Shaping a small binder for a CHC2-type zinc finger domain

A protein surface that mixes oily side chains, exposed backbone and charged groups poses a chemical problem. A binder must cover the greasy parts while replacing the hydrogen bonds that the polar parts would otherwise make with water. Here the surface belongs to a CHC2-type zinc finger domain-containing protein from Candidatus Raymondbacteria bacterium RIFOXYD12_FULL_49_13, and the binder is a 77-residue miniprotein. All structures and binding effects described here are computed, and none has been measured.

Target sequence: MSSYTSNLLHFLDKDGNIPQDIHPEGKKMASFLTSVVDKVSASFPFIKTSIETGLKCGKKNCQEDIIGALDNINQPIHWYCMKCGDNGTISDWKGSQWDHSKKIAEDNPSKKQAG

Starting binder: NNSRRYDLPRRDLGIRGFAIHASKRGYPVIILFFDGRIEFLPAKSLKQAERVIRKLASAKNPEEFRRRLEKFRRELQ

Every replacement is made in the binder. Each trial is built on and compared with the parent, the best design so far.

Trial 1. What does Phe40→Leu do? In the binder's fourth strand, Phe40 rests against target His78, Trp79 and Tyr80.

Prediction: The variant is far less likely to bind, and the model cannot place it with confidence. Leucine is hydrophobic too, but probably lacks the broad, flat face that suits this aromatic stretch.

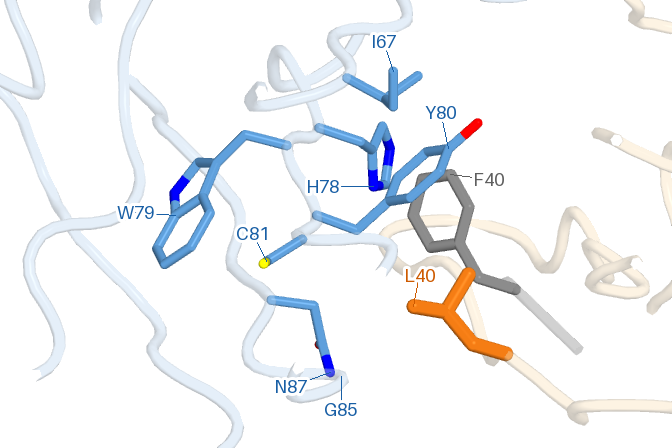
Phe40→Leu near target His78, Trp79 and Tyr80, with the old side chain gray, the new one orange and target residues blue. Each close-up shows one of several predicted models, with close polar atoms joined by dashes; the discussion ignores those that don't recur across predictions.

Trial 2. How does Ile31→Leu fare? Ile31, in the third strand, only grazes target Ser50.

Prediction: The two designs come out about level. Leucine brushes target Thr49, Ser50 and Ala69, apparently too lightly for its shape to matter. The parent stays.

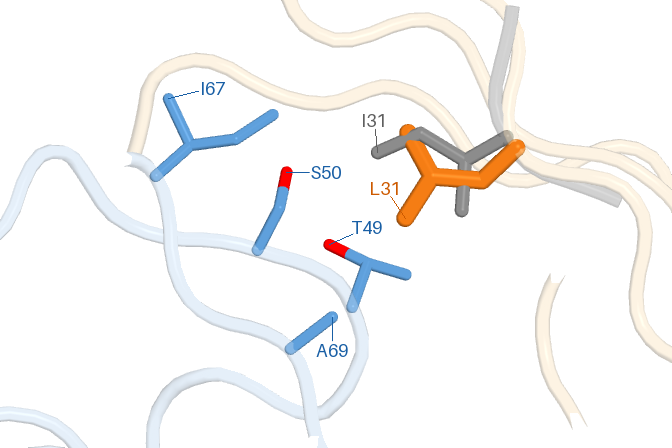
Ile31→Leu beside target Thr49, Ser50, Ile67 and Ala69.

Trial 3. What follows from Phe40→Gly, which removes the side chain lying on target His78, Trp79 and Tyr80?

Prediction: The modelled interface deteriorates sharply. Glycine makes no lasting contact, and binder His21 stops packing against target Glu52. The ring seems to be an anchor, though glycine may also loosen the strand.

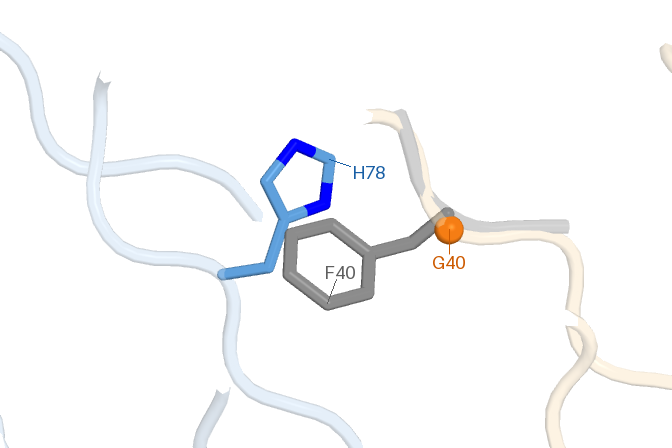
Phe40→Gly near target His78, with the old binder overlaid on the new pose.

Trial 4. What about Phe34→Glu, in a loop that just reaches target Asp71?

Prediction: The calculation shows no real preference, so the parent stands. Glutamate stays clear of the target. Binder contacts fade around target Lys48 and Thr49 and grow around Tyr80 and Met82, perhaps balancing out.

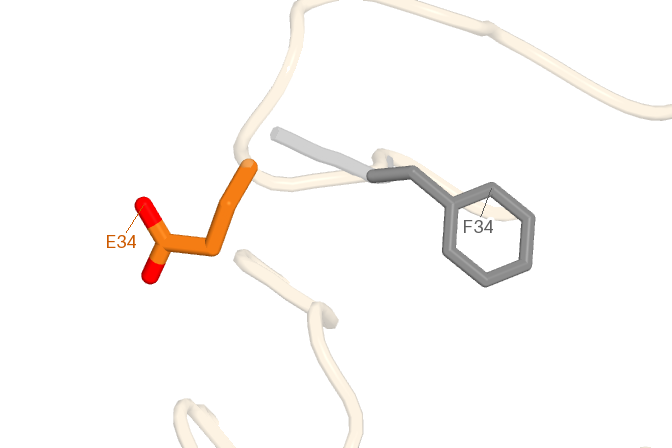
Phe34→Glu, with the old binder overlaid on the new pose and no target residue close enough to draw.

Trial 5. How does Arg25→Ser + Phe40→Tyr compare? Arg25, in a loop, skims target Glu64, while Phe40 covers target His78 through Tyr80.

Prediction: The pair comes out behind. Ser25 hardly engages, Tyr40 packs only against target Tyr80, and binder Ile38 loses its backbone hydrogen bond to target His78. The added hydroxyl may fit poorly, but the two effects cannot be separated.

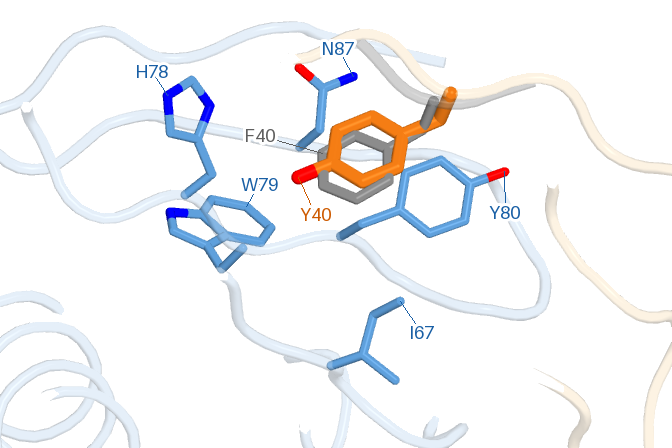
Phe40→Tyr among target Ile67, His78, Trp79 and Tyr80.

Trial 6. What comes of Asn2→Tyr + Lys24→Asn? Both are loop positions, with Asn2 grazing target Glu52 and Lys24 holding no stable contact.

Prediction: Binding looks about as likely as before, and neither replacement is kept. Neither new side chain settles on the target, which probably explains the indifference.

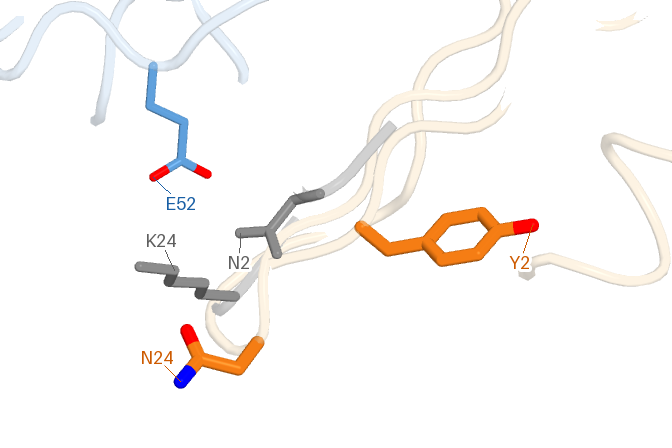
Asn2→Tyr + Lys24→Asn, with target Glu52.

Trial 7. What happens with Ser3→Lys + Ile38→Ser? Ser3, in the first strand, hydrogen-bonds to target Thr49 and the backbone of Ser50. Ile38, in the fourth, lies against target Ala69, Leu70, Asp71 and His78, and its backbone bonds to His78.

Prediction: The calculation strongly disfavors the pair and finds no reliable bound arrangement. Losing either a small hydrogen-bonding group or a hydrophobic cover could be responsible.

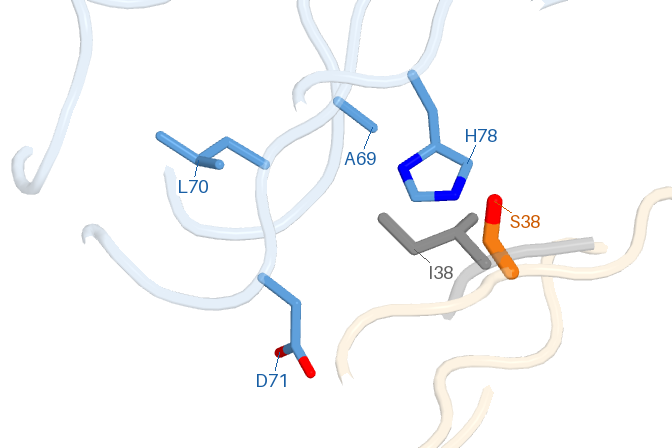
Ile38→Ser near target Ala69, Leu70, Asp71 and His78, with the variant overlaid on the earlier pose.

Trial 8. Where does Lys24→Arg + Phe33→Leu land? Lys24 has no regular partner, and Phe33, in the third strand, leans on target Thr49 and Asp71.

Prediction: It roughly ties with the parent, which stays. Arg24 remains unengaged, and Leu33 keeps only the Asp71 contact. A ring seems dispensable here.

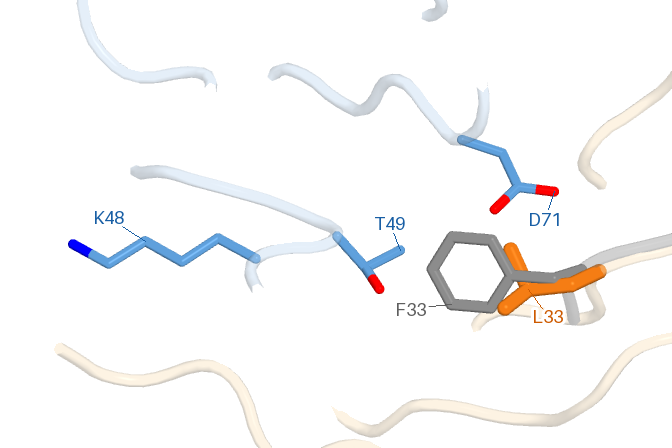
Phe33→Leu beside target Lys48, Thr49 and Asp71.

Trial 9. What is the effect of Pro28→Val, at a third-strand position with no persistent target contact?

Prediction: The modelled interface improves, and this becomes the parent. Val28 nestles against target Tyr80 and Met82, while binder Arg25 gains Met82 and Leu32 gains target Asp71. Some contacts lapse, including binder Val29 with Tyr80. Valine plausibly helps twice, covering hydrophobic surface and suiting a strand better than proline, which lacks a backbone NH.

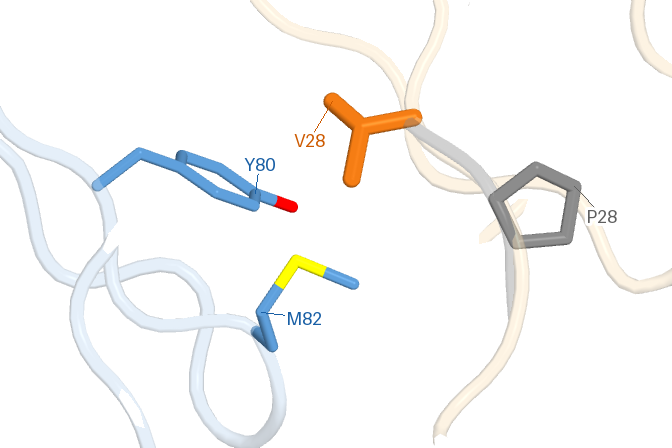
Pro28→Val by target Tyr80 and Met82, with the old binder overlaid on the new pose.

Trial 10. How about Ala19→Tyr + Arg25→Lys? Ala19, in the second strand, touches target Thr49. Arg25 now lies along target Glu64 and Met82, forming a salt bridge with Glu64.

Prediction: This variant is less likely to bind, by the model. Tyr19 still meets Thr49 and Lys25 pairs with target Glu64 and Asp65, but binder Ile38 loses its backbone bond and Leu32 leaves target Asp71. The binder may be seated less well, though it is unclear which replacement is responsible.

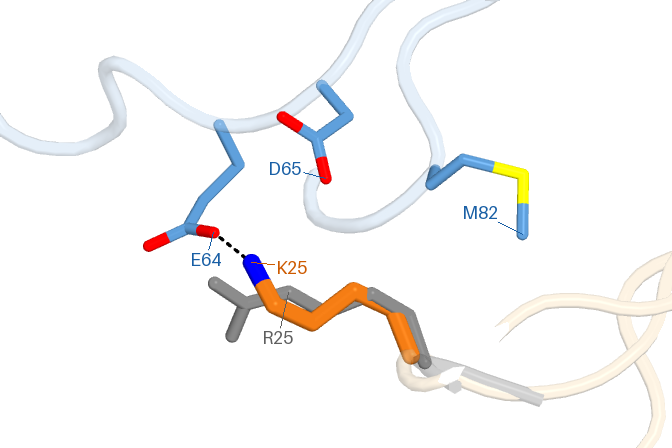
Arg25→Lys near target Glu64, Asp65 and Met82.

Trial 11. What does Ala19→Arg + Phe33→Val bring? Ala19 sits on target Thr49, and in this parent Phe33 only brushes target Asp71.

Prediction: The outlook is essentially unchanged, and the pair is dropped. Arg19 packs against target Lys48 and Thr49 and bonds to the Lys48 backbone, while Val33 meets Asp71. Losses elsewhere, including binder Val28 with target Tyr80, may offset these gains.

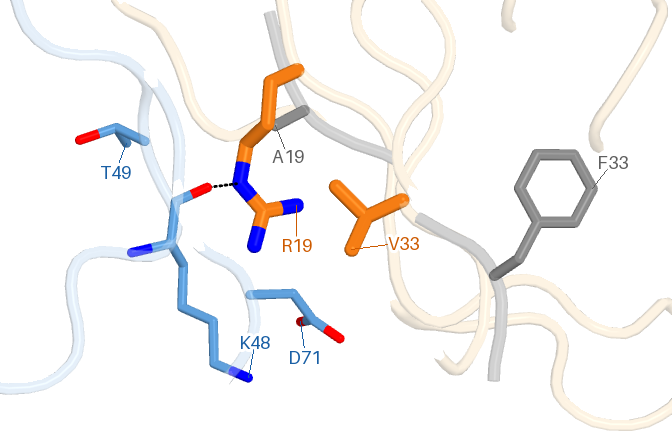
Ala19→Arg + Phe33→Val beside target Lys48, Thr49 and Asp71.

Trial 12. How does the model take Pro42→Phe? Pro42, in the fourth strand, makes glancing contact with target Tyr80.

Prediction: The replacement is disfavored. Phe42 gains a backbone hydrogen bond to Tyr80, but binder Phe40 loses target Ile67 and Leu32 loses target Asp71. The new bond may come at the cost of packing, so removing a strand proline is no general recipe.

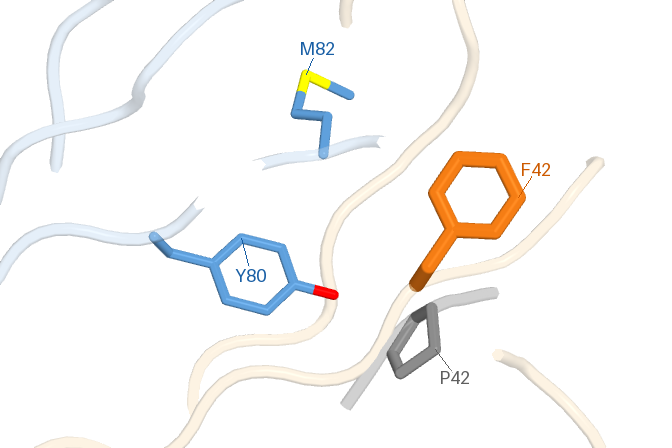
Pro42→Phe near target Tyr80 and Met82.

Trial 13. What results from Ser23→Gly + Phe40→Leu? Ser23, in the second strand, lightly touches target Glu52 and Met82. Phe40 here spans target Ile67, Ala69, His78 and Tyr80.

Prediction: The design falls far behind. Gly23 only skims Glu52, Leu40 retains just Tyr80, and binder Ile38 again loses its backbone bond. Given trial 1, leucine is the likelier cause.

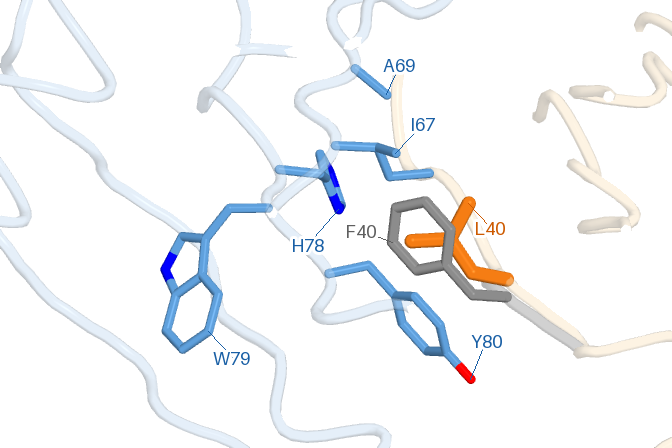
Phe40→Leu among target Ile67, Ala69, His78, Trp79 and Tyr80.

Trial 14. And Ser3→Thr + Arg25→Gln? In this parent Ser3 hardly reaches target Thr49 and Ser50, while Arg25 has its salt bridge to target Glu64 and rests on Met82.

Prediction: The calculation favors the pair, and both carry forward. Thr3 packs against Thr49 and hydrogen-bonds to Ser50 through side chain and backbone. Gln25 bonds to target Asp65, and binder Arg5 gains a salt bridge to target Asp71. Threonine's branched shape may steady the strand, though the credit cannot be divided.

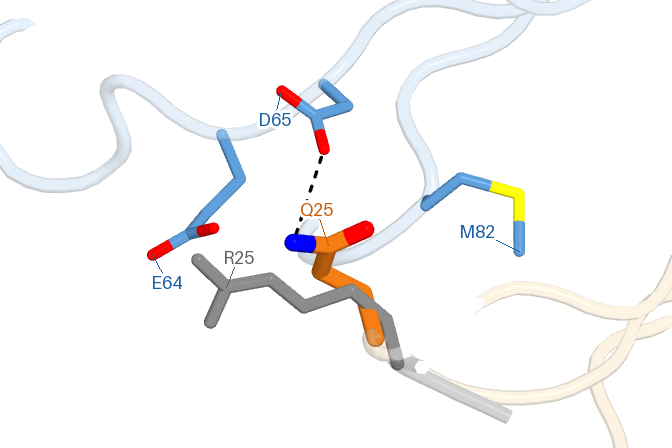
Arg25→Gln near target Glu64, Asp65 and Met82.

Trial 15. What does Phe40→Ile do to a position touching target Ile67, Ala69, His78 and Tyr80?

Prediction: Binding becomes less likely in the model. Like leucine in trial 13, isoleucine holds only Tyr80. Being hydrophobic and suited to a strand is apparently not enough without the ring's reach.

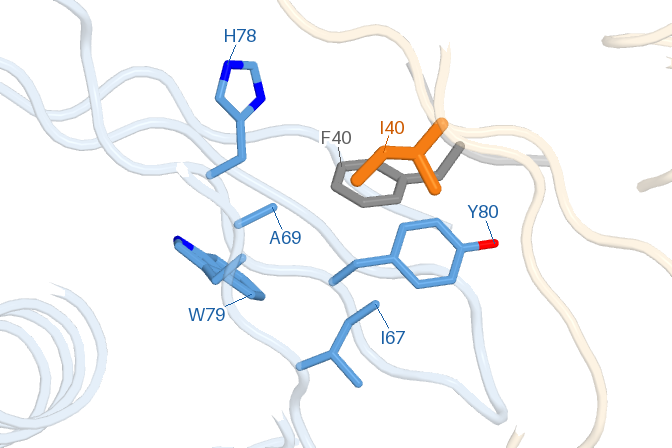
Phe40→Ile among target Ile67, Ala69, His78, Trp79 and Tyr80.

Trial 16. How does Gly26→Lys + Ile30→Met turn out? Both lie in the third strand, Gly26 just touching target Met82 and Ile30 resting on target Thr49.

Prediction: It comes out ahead and becomes the parent. Lys26 lies against target Met82 and Lys83, presumably using its hydrocarbon stem, and Met30 reaches target Ser50. Binder His21 adds packing against target Glu52 and Met82, while Gln25 lets go of Asp65. Longer side chains may fill the interface better, but neither was tested alone.

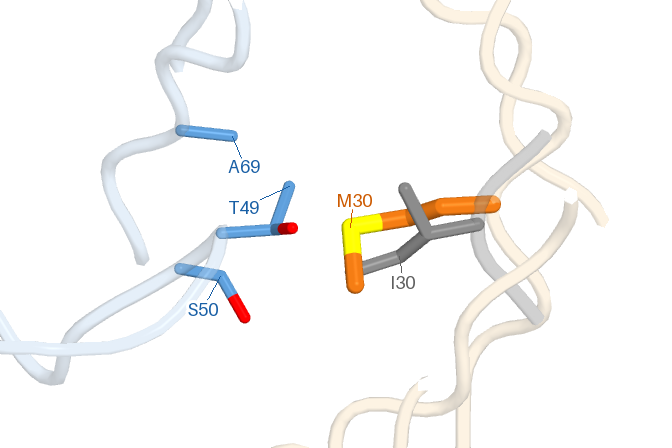
Ile30→Met beside target Thr49, Ser50 and Ala69.

Trial 17. What follows Arg16→Thr, where the second-strand arginine forms a salt bridge with target Asp71?

Prediction: There is little change, and the parent stays. Thr16 scarcely reaches Asp71, so this bridge seems expendable, perhaps because binder Arg5 can serve the same carboxylate.

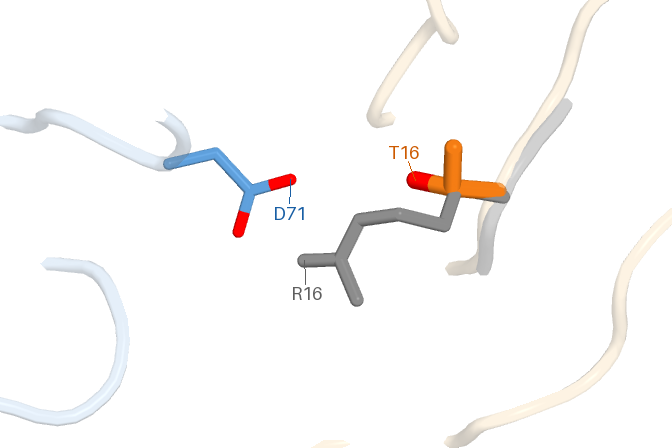
Arg16→Thr near target Asp71.

Trial 18. What about Arg16→Glu + Ile38→Val? Arg16 pairs with target Asp71, while Ile38 covers target Ala69 and His78 and bonds to His78 through its backbone.

Prediction: The modelled interface deteriorates badly. Glu16 puts a negative charge beside Asp71, and Val38 keeps its His78 contacts but loses Ala69. Repulsion could cost more than simply losing a bridge, though the shorter valine may contribute too.

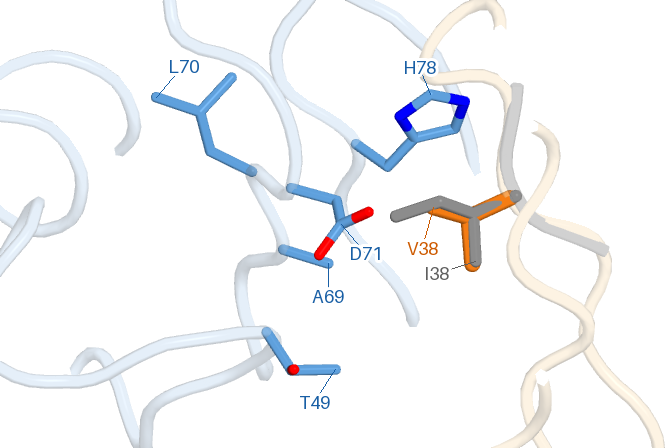
Ile38→Val near target Ala69, Leu70, Asp71 and His78.

The best design is the one from trial 16, carrying Ser3→Thr + Arg25→Gln + Gly26→Lys + Pro28→Val + Ile30→Met. It comes out far ahead of the start in the prediction, with a confidently modelled interface.

Final binder: NNTRRYDLPRRDLGIRGFAIHASKQKYVVMILFFDGRIEFLPAKSLKQAERVIRKLASAKNPEEFRRRLEKFRRELQ

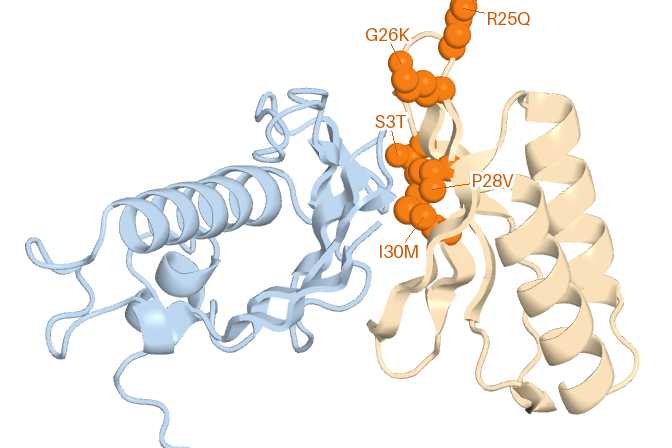
The final complex, with the target pale blue, the binder pale orange and side chains that differ from the start as orange spheres.

For this target, the predictions favor phenylalanine at binder position 40, against target His78 and Tyr80; every variant that changed it fell behind. Beside it they favor keeping Ile38, with its packing on target Ala69 and backbone bond to His78, although it was only ever changed alongside another residue. A compact hydrophobic side chain at 28, covering target Tyr80 and Met82, is the clearest single gain.

The favored design also has a small hydroxyl-bearing residue at 3 for target Ser50, long side chains at 26 and 30, and arginines at 5 and 16 facing target Asp71. Its His21 bonds to target Ser50 and Glu52 but was never varied. Binder positions 2, 24, 31, 33 and 34 look tolerant of the replacements tried. The predictions argue against phenylalanine at 42 and, less cleanly, against shrinking residue 38 or placing an acid at 16. Above all, they argue against giving up Phe40.